# Fitting a nanobody to an acidic helical surface

How does a binder grip a surface whose side chains are already comfortable in water? Our site, on a nucleoside phosphorylase domain-containing protein from an Acidimicrobiaceae bacterium, is largely helical and rich in glutamate, with arginine, histidine and leucine mixed in. Any charge we bury must be repaid for the water it loses.

The target sequence is: MDEILPLVVIAMEAEAAPVRKELNLTGEGNLLAEGISARLWSNESVHVVINGSDSRFGVDAIGTLPASLTTLLAIEKTNPKIVISAGTCGGFIAQDGFIGEIILANRCVFHDRRIPLKGFMNYGVGDFSVADLYEIAERLGFKMGTVSTGDSLDSQPSDLDFMNSVTAVAKDMEAAAVAWVCELKEVPFTALKVTTDLVDGEITTEEEFVTNLQYASNRLSEGILSLVHELEDFRTE

Our starting nanobody is: QVQLVESGGGLVQAGGSLRLSCAASGSTSRILIMGWYRQAPGKQRELVAAIYSSGKIRYADSVKGRFTLSRDNAKNTVYLQMNSLKPEDTAVYYCNVLSRGRYWGQGTQVTVSS

Structure prediction before any mutation:
């Protein structure tokens, strides 16, 4: 009996390498399509895809554009039972956040797609469907809440005002883009994010991110292993 | 690699009690989930109880209130206290550990006579 598997979508190699190790995924992966850098690993339990490197700039292909493209192509190749946007994020002191906290999304929005035209504000925000994984989150000890996505590492005052208004617990650069593709393809979606920095804290985001990336990526690998295990019984119907 | 040693099974009368033990050894530094599954003849293996690194415990509906799972973290050992046993509890019980992979014990037989 062939089993439909979860698909984990990850932007950065530093985030993905611990996850691949934890899931016993080996080798260099397979190109998802000609002309793009995204690579796919699979075993009997899980698919993992990374966005890869941007060929012009030699950096990891982060942000909503690569996340959307990678997710669409990976869904087409793997036909997954659920998609997990996985990676690191900013947390919020105002929401009792702390470095290394594991967050499972129950809501996913964009905070920086402000389109002040009749009918377009809600389109910009998105407010995407997220799979109901409450019982799994409780068993695993994950915090649940709103993940808010934008294409900038830093936050402008209007971004912070919006994220406060929706009580965001995590700020990232990919989750809502992955969620949007999942809605188009009618595939269940969630996001698992681990904090590297505190958006409303005293230390700059880039300083905290660099300091905490390895620690958060190791926590991510444990969270993903546990989540994939608990999703063995998940059914799409 | 993780090795699992199960003990405590046997034959017991309905209404009786048994206590199963599973000790994990080897590469145990990152045990995330430990627990018990069971398989009766002609049936699929099913979860009985699991304990998570968060401390949360999950029980199958059929055993809630009768079985208690506990863990000794220092020994990487879980215990399943099975009270008010019924003939329907007859099965091979398997220890299960999630720790950079999924590991199973060899199984221990529990037989509940009426």
């Amino acid at each position: 009996m062939d089993e439909i598997l979860p698909l984990v979508v990850i932007a950065m190699e530093a985030e993905a390498a611990p996850v691949r190790k934890e899931l016993n995924l080996t080798g260099e992966g397979n190109l998802l399509a000609e002309g793009i850098s995204a690579r796919l690993w699979s075993n009997e339990s899980v698919h993992v895809v990374i966005n890869g490197s941007d060929s012009r700039f030699g950096v990891d292909a982060i942000g909503t554009l690569p996340a959307s493209l990678t997710t669409l192509l990976a869904i087409e190749k793997t036909n997954p039972k659920i998609v997990i946007s996985a990676g690191t994020c900013g947390g919020f002191i105002a929401q009792d956040g702390f470095i290394g906290e594991i967050i499972l999304a129950n809501r996913c929005v964009f905070h920086d797609r402000r389109i002040p035209l009749k009918g377009f504000m809600n389109y910009g925000v998105g407010d995407f469907s997220v799979a109901d994984l409450y019982e799994i989150a409780e068993r695993l000890g994950f915090k649940m809440g709103t993940v808010s996505t934008g294409d900038s590492l830093d936050s402008q005052p209007s971004d912070l005002d919006f994220m406060n208004s929706v009580t965001a617990v995590a700020k990232d650069m990919e989750a809502a883009a992955v969620a949007w593709v999942c809605e188009l393809k009618e595939v269940p979606f969630t996001a698992l994010k681990v904090t590297t920095d505190l958006v409303d804290g005293e230390i700059t985001t880039e300083e905290e991110f660099v300091t905490n990336l390895q620690y958060a990526s190791n926590r991510l690998s444990e969270g993903i292993l546990s989540l994939v295990h608990e999703l063995e019984d998940f059914r799409t119907e | 690699q993780v090795q699992l040693v199960e003990s405590g099974g046997g034959l017991v009368q309905a209404g009786g009690s048994l206590r199963l033990s599973c000790a994990a050894s080897g590469s145990t530094s990152r045990i995330l989930i430990m627990g018990w599954y069971r398989q009766a003849p002609g049936k699929q293996r099913e979860l009985v109880a699991a304990i998570y690194s968060s401390g949360k415990i999950r029980y199958a509906d059929s055993v809630k209130g009768r079985f208690t799972l506990s863990r000794d973290n220092a020994k990487n050992t879980v215990y399943l206290q099975m009270n008010s046993l019924k003939p329907e509890d007859t099965a091979v019980y398997y220890c299960n550990v999630l720790s950079r992979g999924r590991y199973w014990g060899q199984g221990t037989q529990v037989t509940v006579s009426s």

Every structure and outcome here is predicted, not measured. Numbering runs sequentially along each chain rather than by an antibody scheme. Each step mutates the best binder so far, which we call the reference.

## CDR1 and the glutamates

We begin with arginine 30 to tyrosine, in CDR1. The arginine forms salt bridges with target Glu22 and Glu222 and a hydrogen bond with Ser221. This variant is predicted to bind less tightly than the reference. It has no reliable bound position, plausibly because a neutral ring cannot replace those charge pairs.

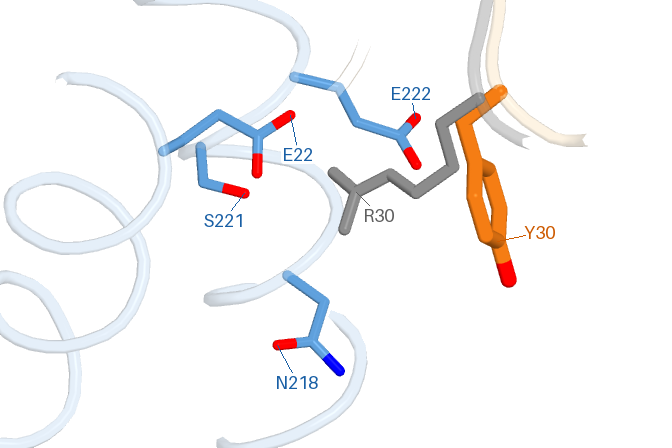
Arginine 30 to tyrosine, with the old side chain gray, the new one orange, and target residues including Glu22 and Glu222 blue. Here and below, any dashes link polar atoms that lie close in one sampled model; the text follows the consensus of the predictions, so the two can differ.

Next come leucine 32 to serine and, in CDR2, serine 54 to aspartate. The leucine rests on target Glu222 and Leu225; Ser54 hydrogen-bonds to the target's Arg139 backbone. Predicted binding after these mutations is reduced. The new contacts are uncertain, but either losing nonpolar surface or bringing negative charge to an acidic site could hurt.

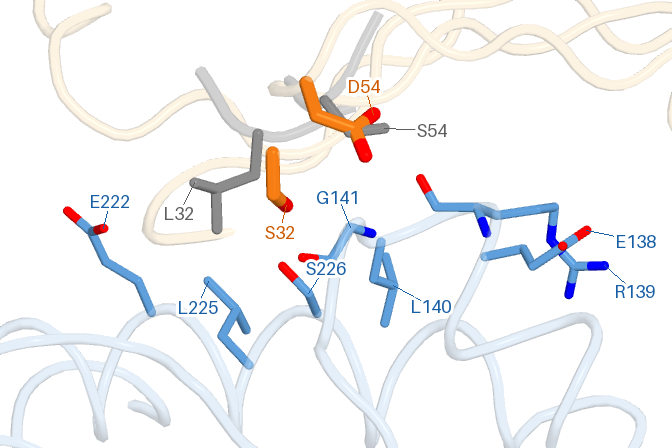
Leucine 32 to serine and serine 54 to aspartate, overlaid on the earlier pose near target Arg139, Glu222 and Leu225.

Now take arginine 30 to histidine with arginine 100 to threonine, in CDR3. Both arginines pair with target Glu22, although Arg100 also sits near the target's positive Lys21. Were the binder to adopt both, we would expect weaker binding. No dependable pose emerges, and lost charge attraction is a likely cause.

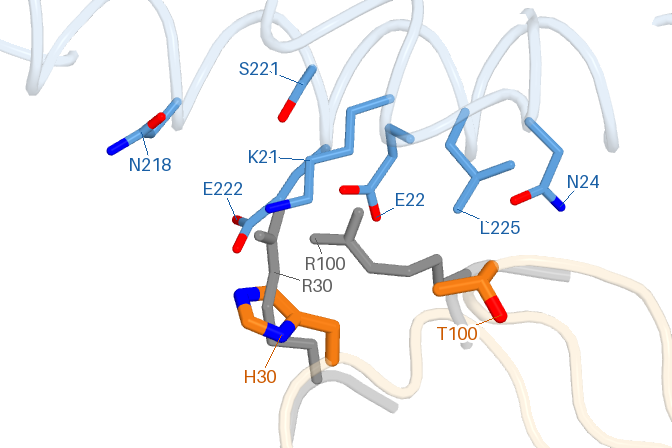
Arginine 30 to histidine and arginine 100 to threonine, overlaid on the earlier pose near target Lys21, Glu22 and Glu222.

## CDR3 and the target's His229

Consider leucine 98 to isoleucine with glycine 101 to aspartate. The leucine lies against target Leu225 and His229, while the glycine grazes Asn24 and Leu225. The pair appears detrimental to predicted binding. Without a trustworthy pose, we can only suspect awkward branching at 98 or an unwelcome acid near target Glu22.

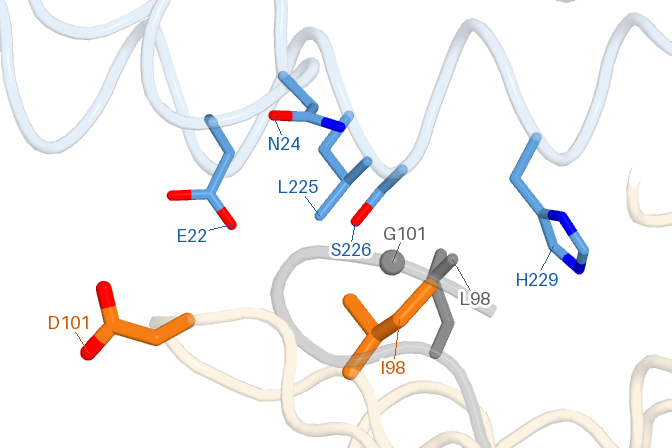
Leucine 98 to isoleucine and glycine 101 to aspartate, with target Glu22, Leu225 and His229.

Then we change asparagine 96 to phenylalanine, where the asparagine only brushes target His229. Think of this as a large predicted upgrade, which becomes our reference. The ring settles against His229, while binder Leu98 gains contact with target Ser226 and binder Arg102 stops leaning on the histidine. A nonpolar side chain is probably cheaper to bury here than an amide.

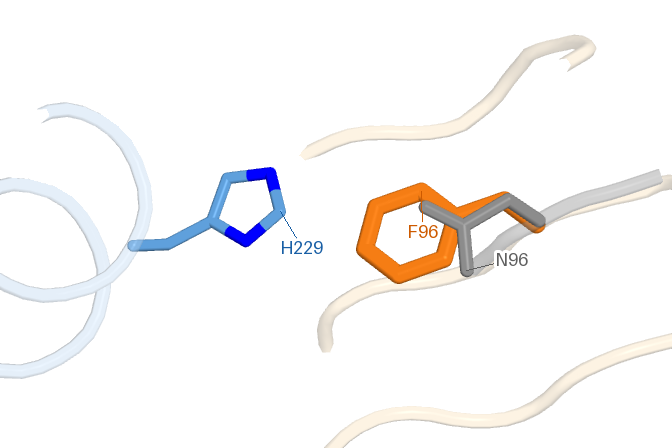
Asparagine 96 to phenylalanine, beside target His229.

## CDR2 and the target's Arg139

This step combines lysine 56 to tyrosine with arginine 102 to lysine. Lys56 lies along target Arg139, and Arg102 pairs with target Glu232. Relative to the reference, the mutations strongly favor the modelled complex, and we keep both. Tyr56 covers target Glu138 as well as Arg139, and Lys102 preserves the salt bridge. Broader packing and less positive charge beside Arg139 may explain the gain, though neither mutation is tested alone.

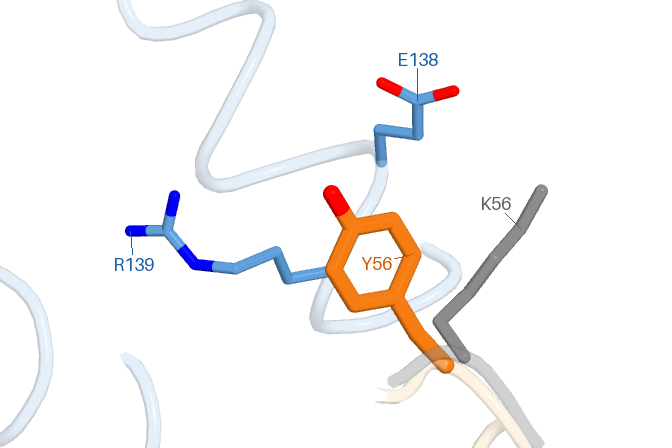
Lysine 56 to tyrosine, with target Glu138 and Arg139.

What about tyrosine 56 to phenylalanine with arginine 58 to glutamine? Both old residues touch target Arg139, and Arg58 also pairs with target Glu230. This variant is expected to bind less tightly. Phe56 retains the tyrosine's packing and Gln58 still meets Arg139, but the salt bridge disappears. That bridge may outweigh the repulsion between the arginines; the missing hydroxyl could matter too.

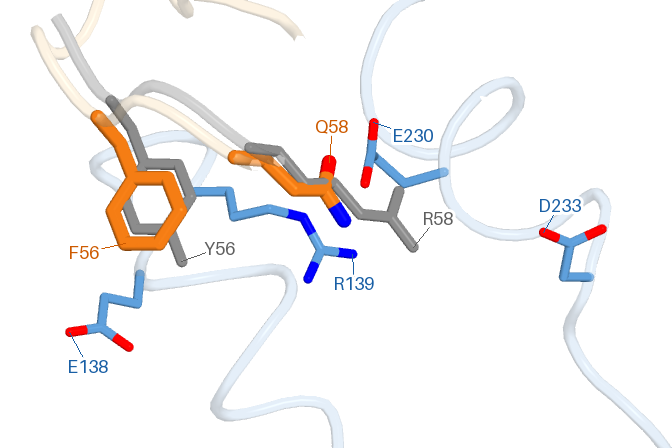
Tyrosine 56 to phenylalanine and arginine 58 to glutamine, with target Glu138, Arg139 and Glu230.

## Packing across the helical face

We turn to leucine 32 to valine and phenylalanine 96 to tyrosine. The leucine spans target Glu222 and Leu225, and the phenylalanine meets His229. Computed binding after this step falls. Tyr96 adds a hydrogen bond to the histidine, but Val32 scarcely reaches the helix, and binder Leu98 loses target Ser226. The added bond may not repay the lost packing.

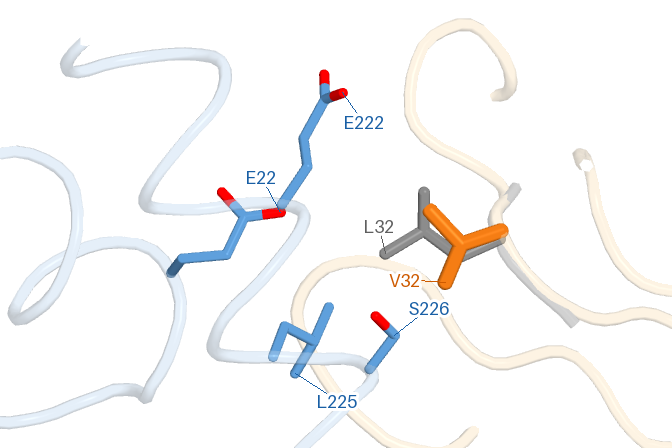
Leucine 32 to valine, facing target Glu222, Leu225 and Ser226.

Now pair tyrosine 56 to serine with phenylalanine 96 to asparagine. One ring covers target Glu138 and Arg139, the other His229. Were the binder to take both mutations, the predicted result would be a large loss of binding. Its placement becomes uncertain, perhaps because small polar groups leave both patches poorly covered.

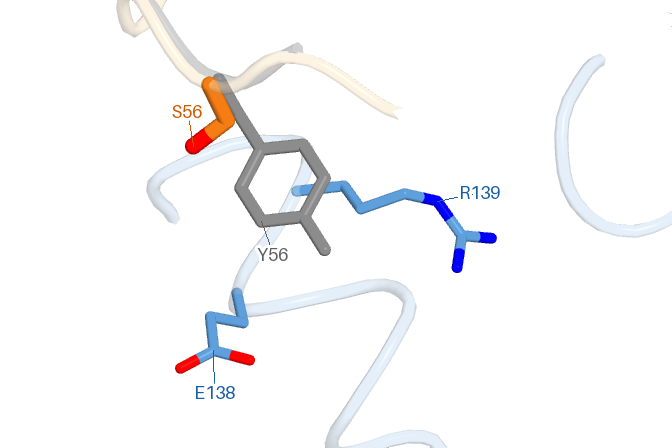
Tyrosine 56 to serine, with target Glu138 and Arg139.

Back in CDR1, we try arginine 30 to phenylalanine and leucine 32 to phenylalanine. The arginine bridges target Glu22 and Glu222; the leucine contacts Glu222 and Leu225. The combination appears severely detrimental to modelled binding. Phe32 keeps the leucine's partners, but Phe30 hardly reaches Glu222, which points toward the lost salt bridges without clearing the larger residue at 32.

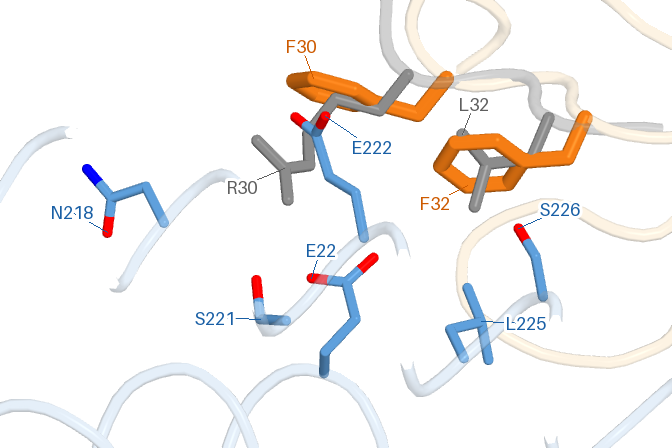
Arginine 30 and leucine 32 each to phenylalanine, near target Glu22, Glu222 and Leu225.

## CDR3 between the target's Glu22 and Glu232

Next is lysine 102 to histidine, at the residue that pairs with target Glu232. Think of it as a predicted downgrade. His102 hydrogen-bonds to target His229 but gives up the salt bridge, suggesting that this position needs reach and a dependable positive charge.

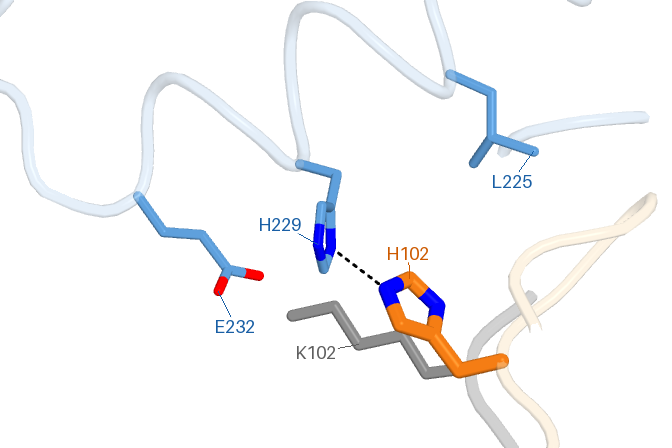
Lysine 102 to histidine, with target His229 and Glu232.

Phenylalanine 96 to asparagine and lysine 102 to arginine restore two starting residues, replacing partners of target His229 and Glu232 respectively. Against the reference, they seem to disfavor the predicted complex. Arg102 holds Glu232 and leans on His229, while Asn96 only skims that histidine. Returning a polar amide to 96 is a plausible cost.

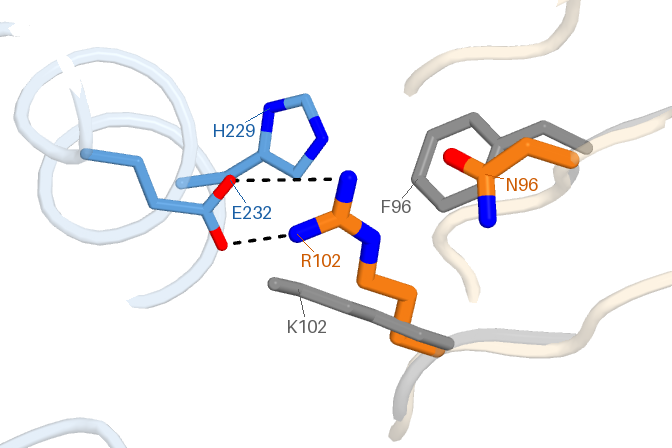
Phenylalanine 96 to asparagine and lysine 102 to arginine, with target His229 and Glu232.

Now consider leucine 32 to tyrosine with leucine 98 to phenylalanine. Both leucines touch target Leu225, and Leu98 also reaches target Ser226 and His229. This variant is predicted to bind far less tightly. No convincing arrangement emerges, possibly because two rings crowd the same stretch of helix.

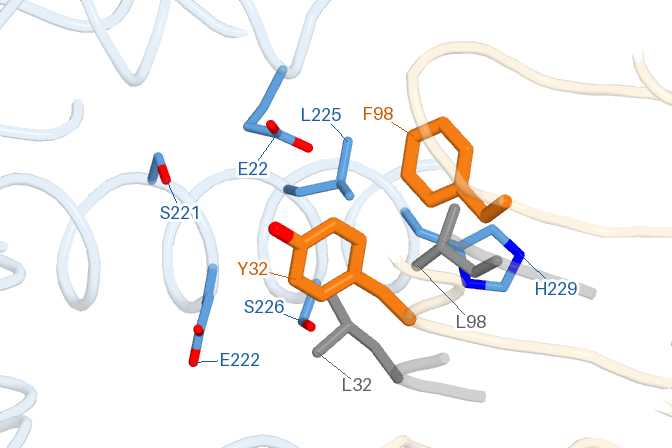
Leucine 32 to tyrosine and leucine 98 to phenylalanine, around target Glu222, Leu225 and His229.

Another step couples leucine 98 to phenylalanine with tyrosine 56 to phenylalanine. The leucine has those same helix contacts, and the tyrosine covers target Glu138 and Arg139. This pair appears strongly detrimental to computed binding, with no reliable pose. Both variants carrying Phe98 fare badly, so its bulk is suspect, though never isolated.

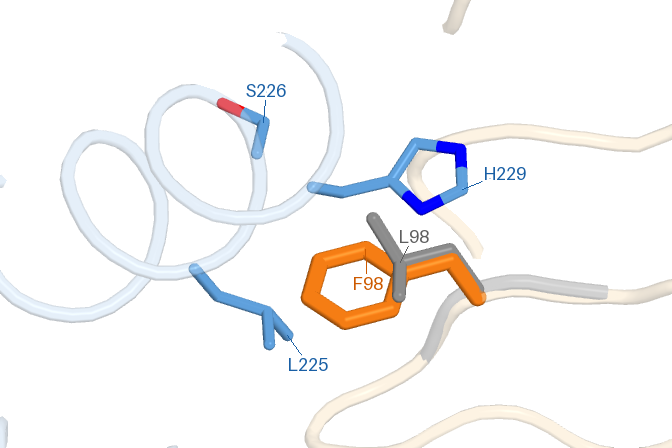
Leucine 98 to phenylalanine, overlaid on the earlier pose beside target Leu225, Ser226 and His229.

We then try phenylalanine 96 to valine with lysine 102 to arginine, again replacing partners of target His229 and Glu232. Think of this as a predicted upgrade, and our new reference.

Val96 itself hardly touches His229. However, the binder's framework Tyr37 and its Arg102 now both press against that histidine and hydrogen-bond to it. Arg102 also keeps Glu232 and bonds to target Ser45, while binder Arg58 gains a salt bridge to target Asp233. In exchange, binder Arg30, Leu32 and Ile33 lose their respective contacts with target Glu22, Leu225 and His229. A smaller nonpolar residue may let its neighbors close around the histidine. With Arg102 present, asparagine at 96 loses to the same reference that valine beats, so the valine seems to matter.

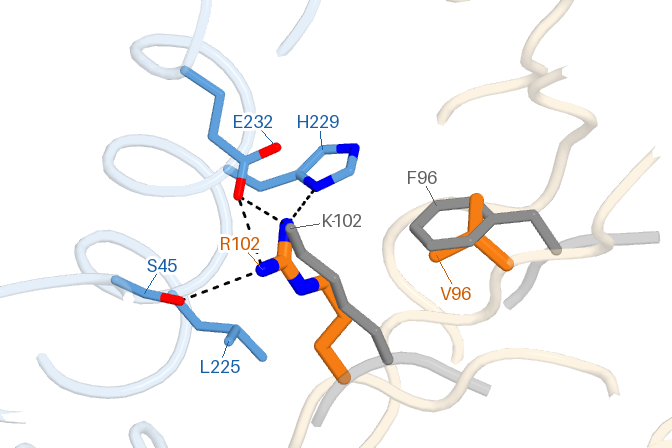
Phenylalanine 96 to valine and lysine 102 to arginine, with target Ser45, His229 and Glu232.

Now take glycine 101 to alanine. In the reference, the glycine makes a backbone hydrogen bond with target Glu22. The mutation seems to strongly disfavor the modelled complex. Ala101 holds no steady contact. Binder Leu32 loses target Glu222, and binder Tyr37 loses target His229, although Ile33 regains it. The added methyl may force a different loop shape that shifts the interface.

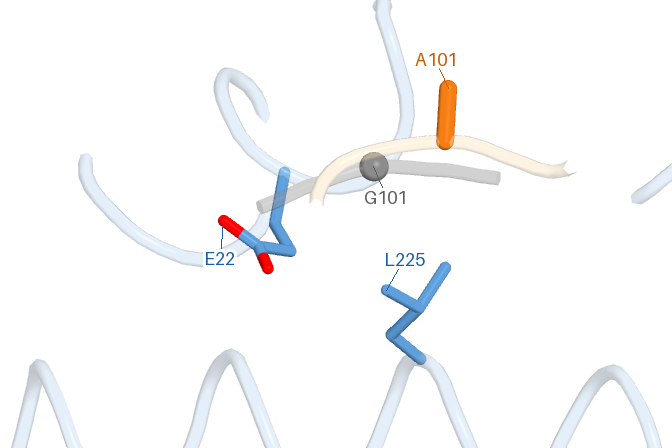
Glycine 101 to alanine, near target Glu22 and Leu225.

## The whole interface

The best design carries lysine 56 to tyrosine and asparagine 96 to valine. It has a confidently modelled interface and is predicted to bind far better than the start.

Its sequence is: QVQLVESGGGLVQAGGSLRLSCAASGSTSRILIMGWYRQAPGKQRELVAAIYSSGYIRYADSVKGRFTLSRDNAKNTVYLQMNSLKPEDTAVYYCVVLSRGRYWGQGTQVTVSS

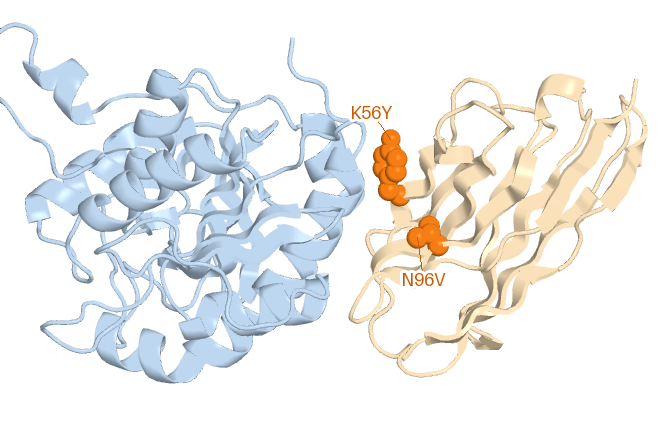
The final complex, with the target pale blue, the binder pale orange, and the changed side chains, Tyr56 and Val96, as orange spheres.

So what does this target want? The predictions favor long, positive binder side chains at 30, 58 and 102, facing target Glu222, Glu230 and Glu232. Around target Arg139, they favor the binder's Tyr56, alongside hydrogen bonds from Tyr52 and Ser54. Along the helix bearing target His229, they favor binder leucines at 32 and 98 and a nonpolar residue at 96, best of all valine with Tyr37 and Arg102 holding the histidine. Position 101 does best as glycine. They argue against removing those positive charges and, less certainly because the mutations come in pairs, against added acids, a polar residue at 96 or a ring at 98.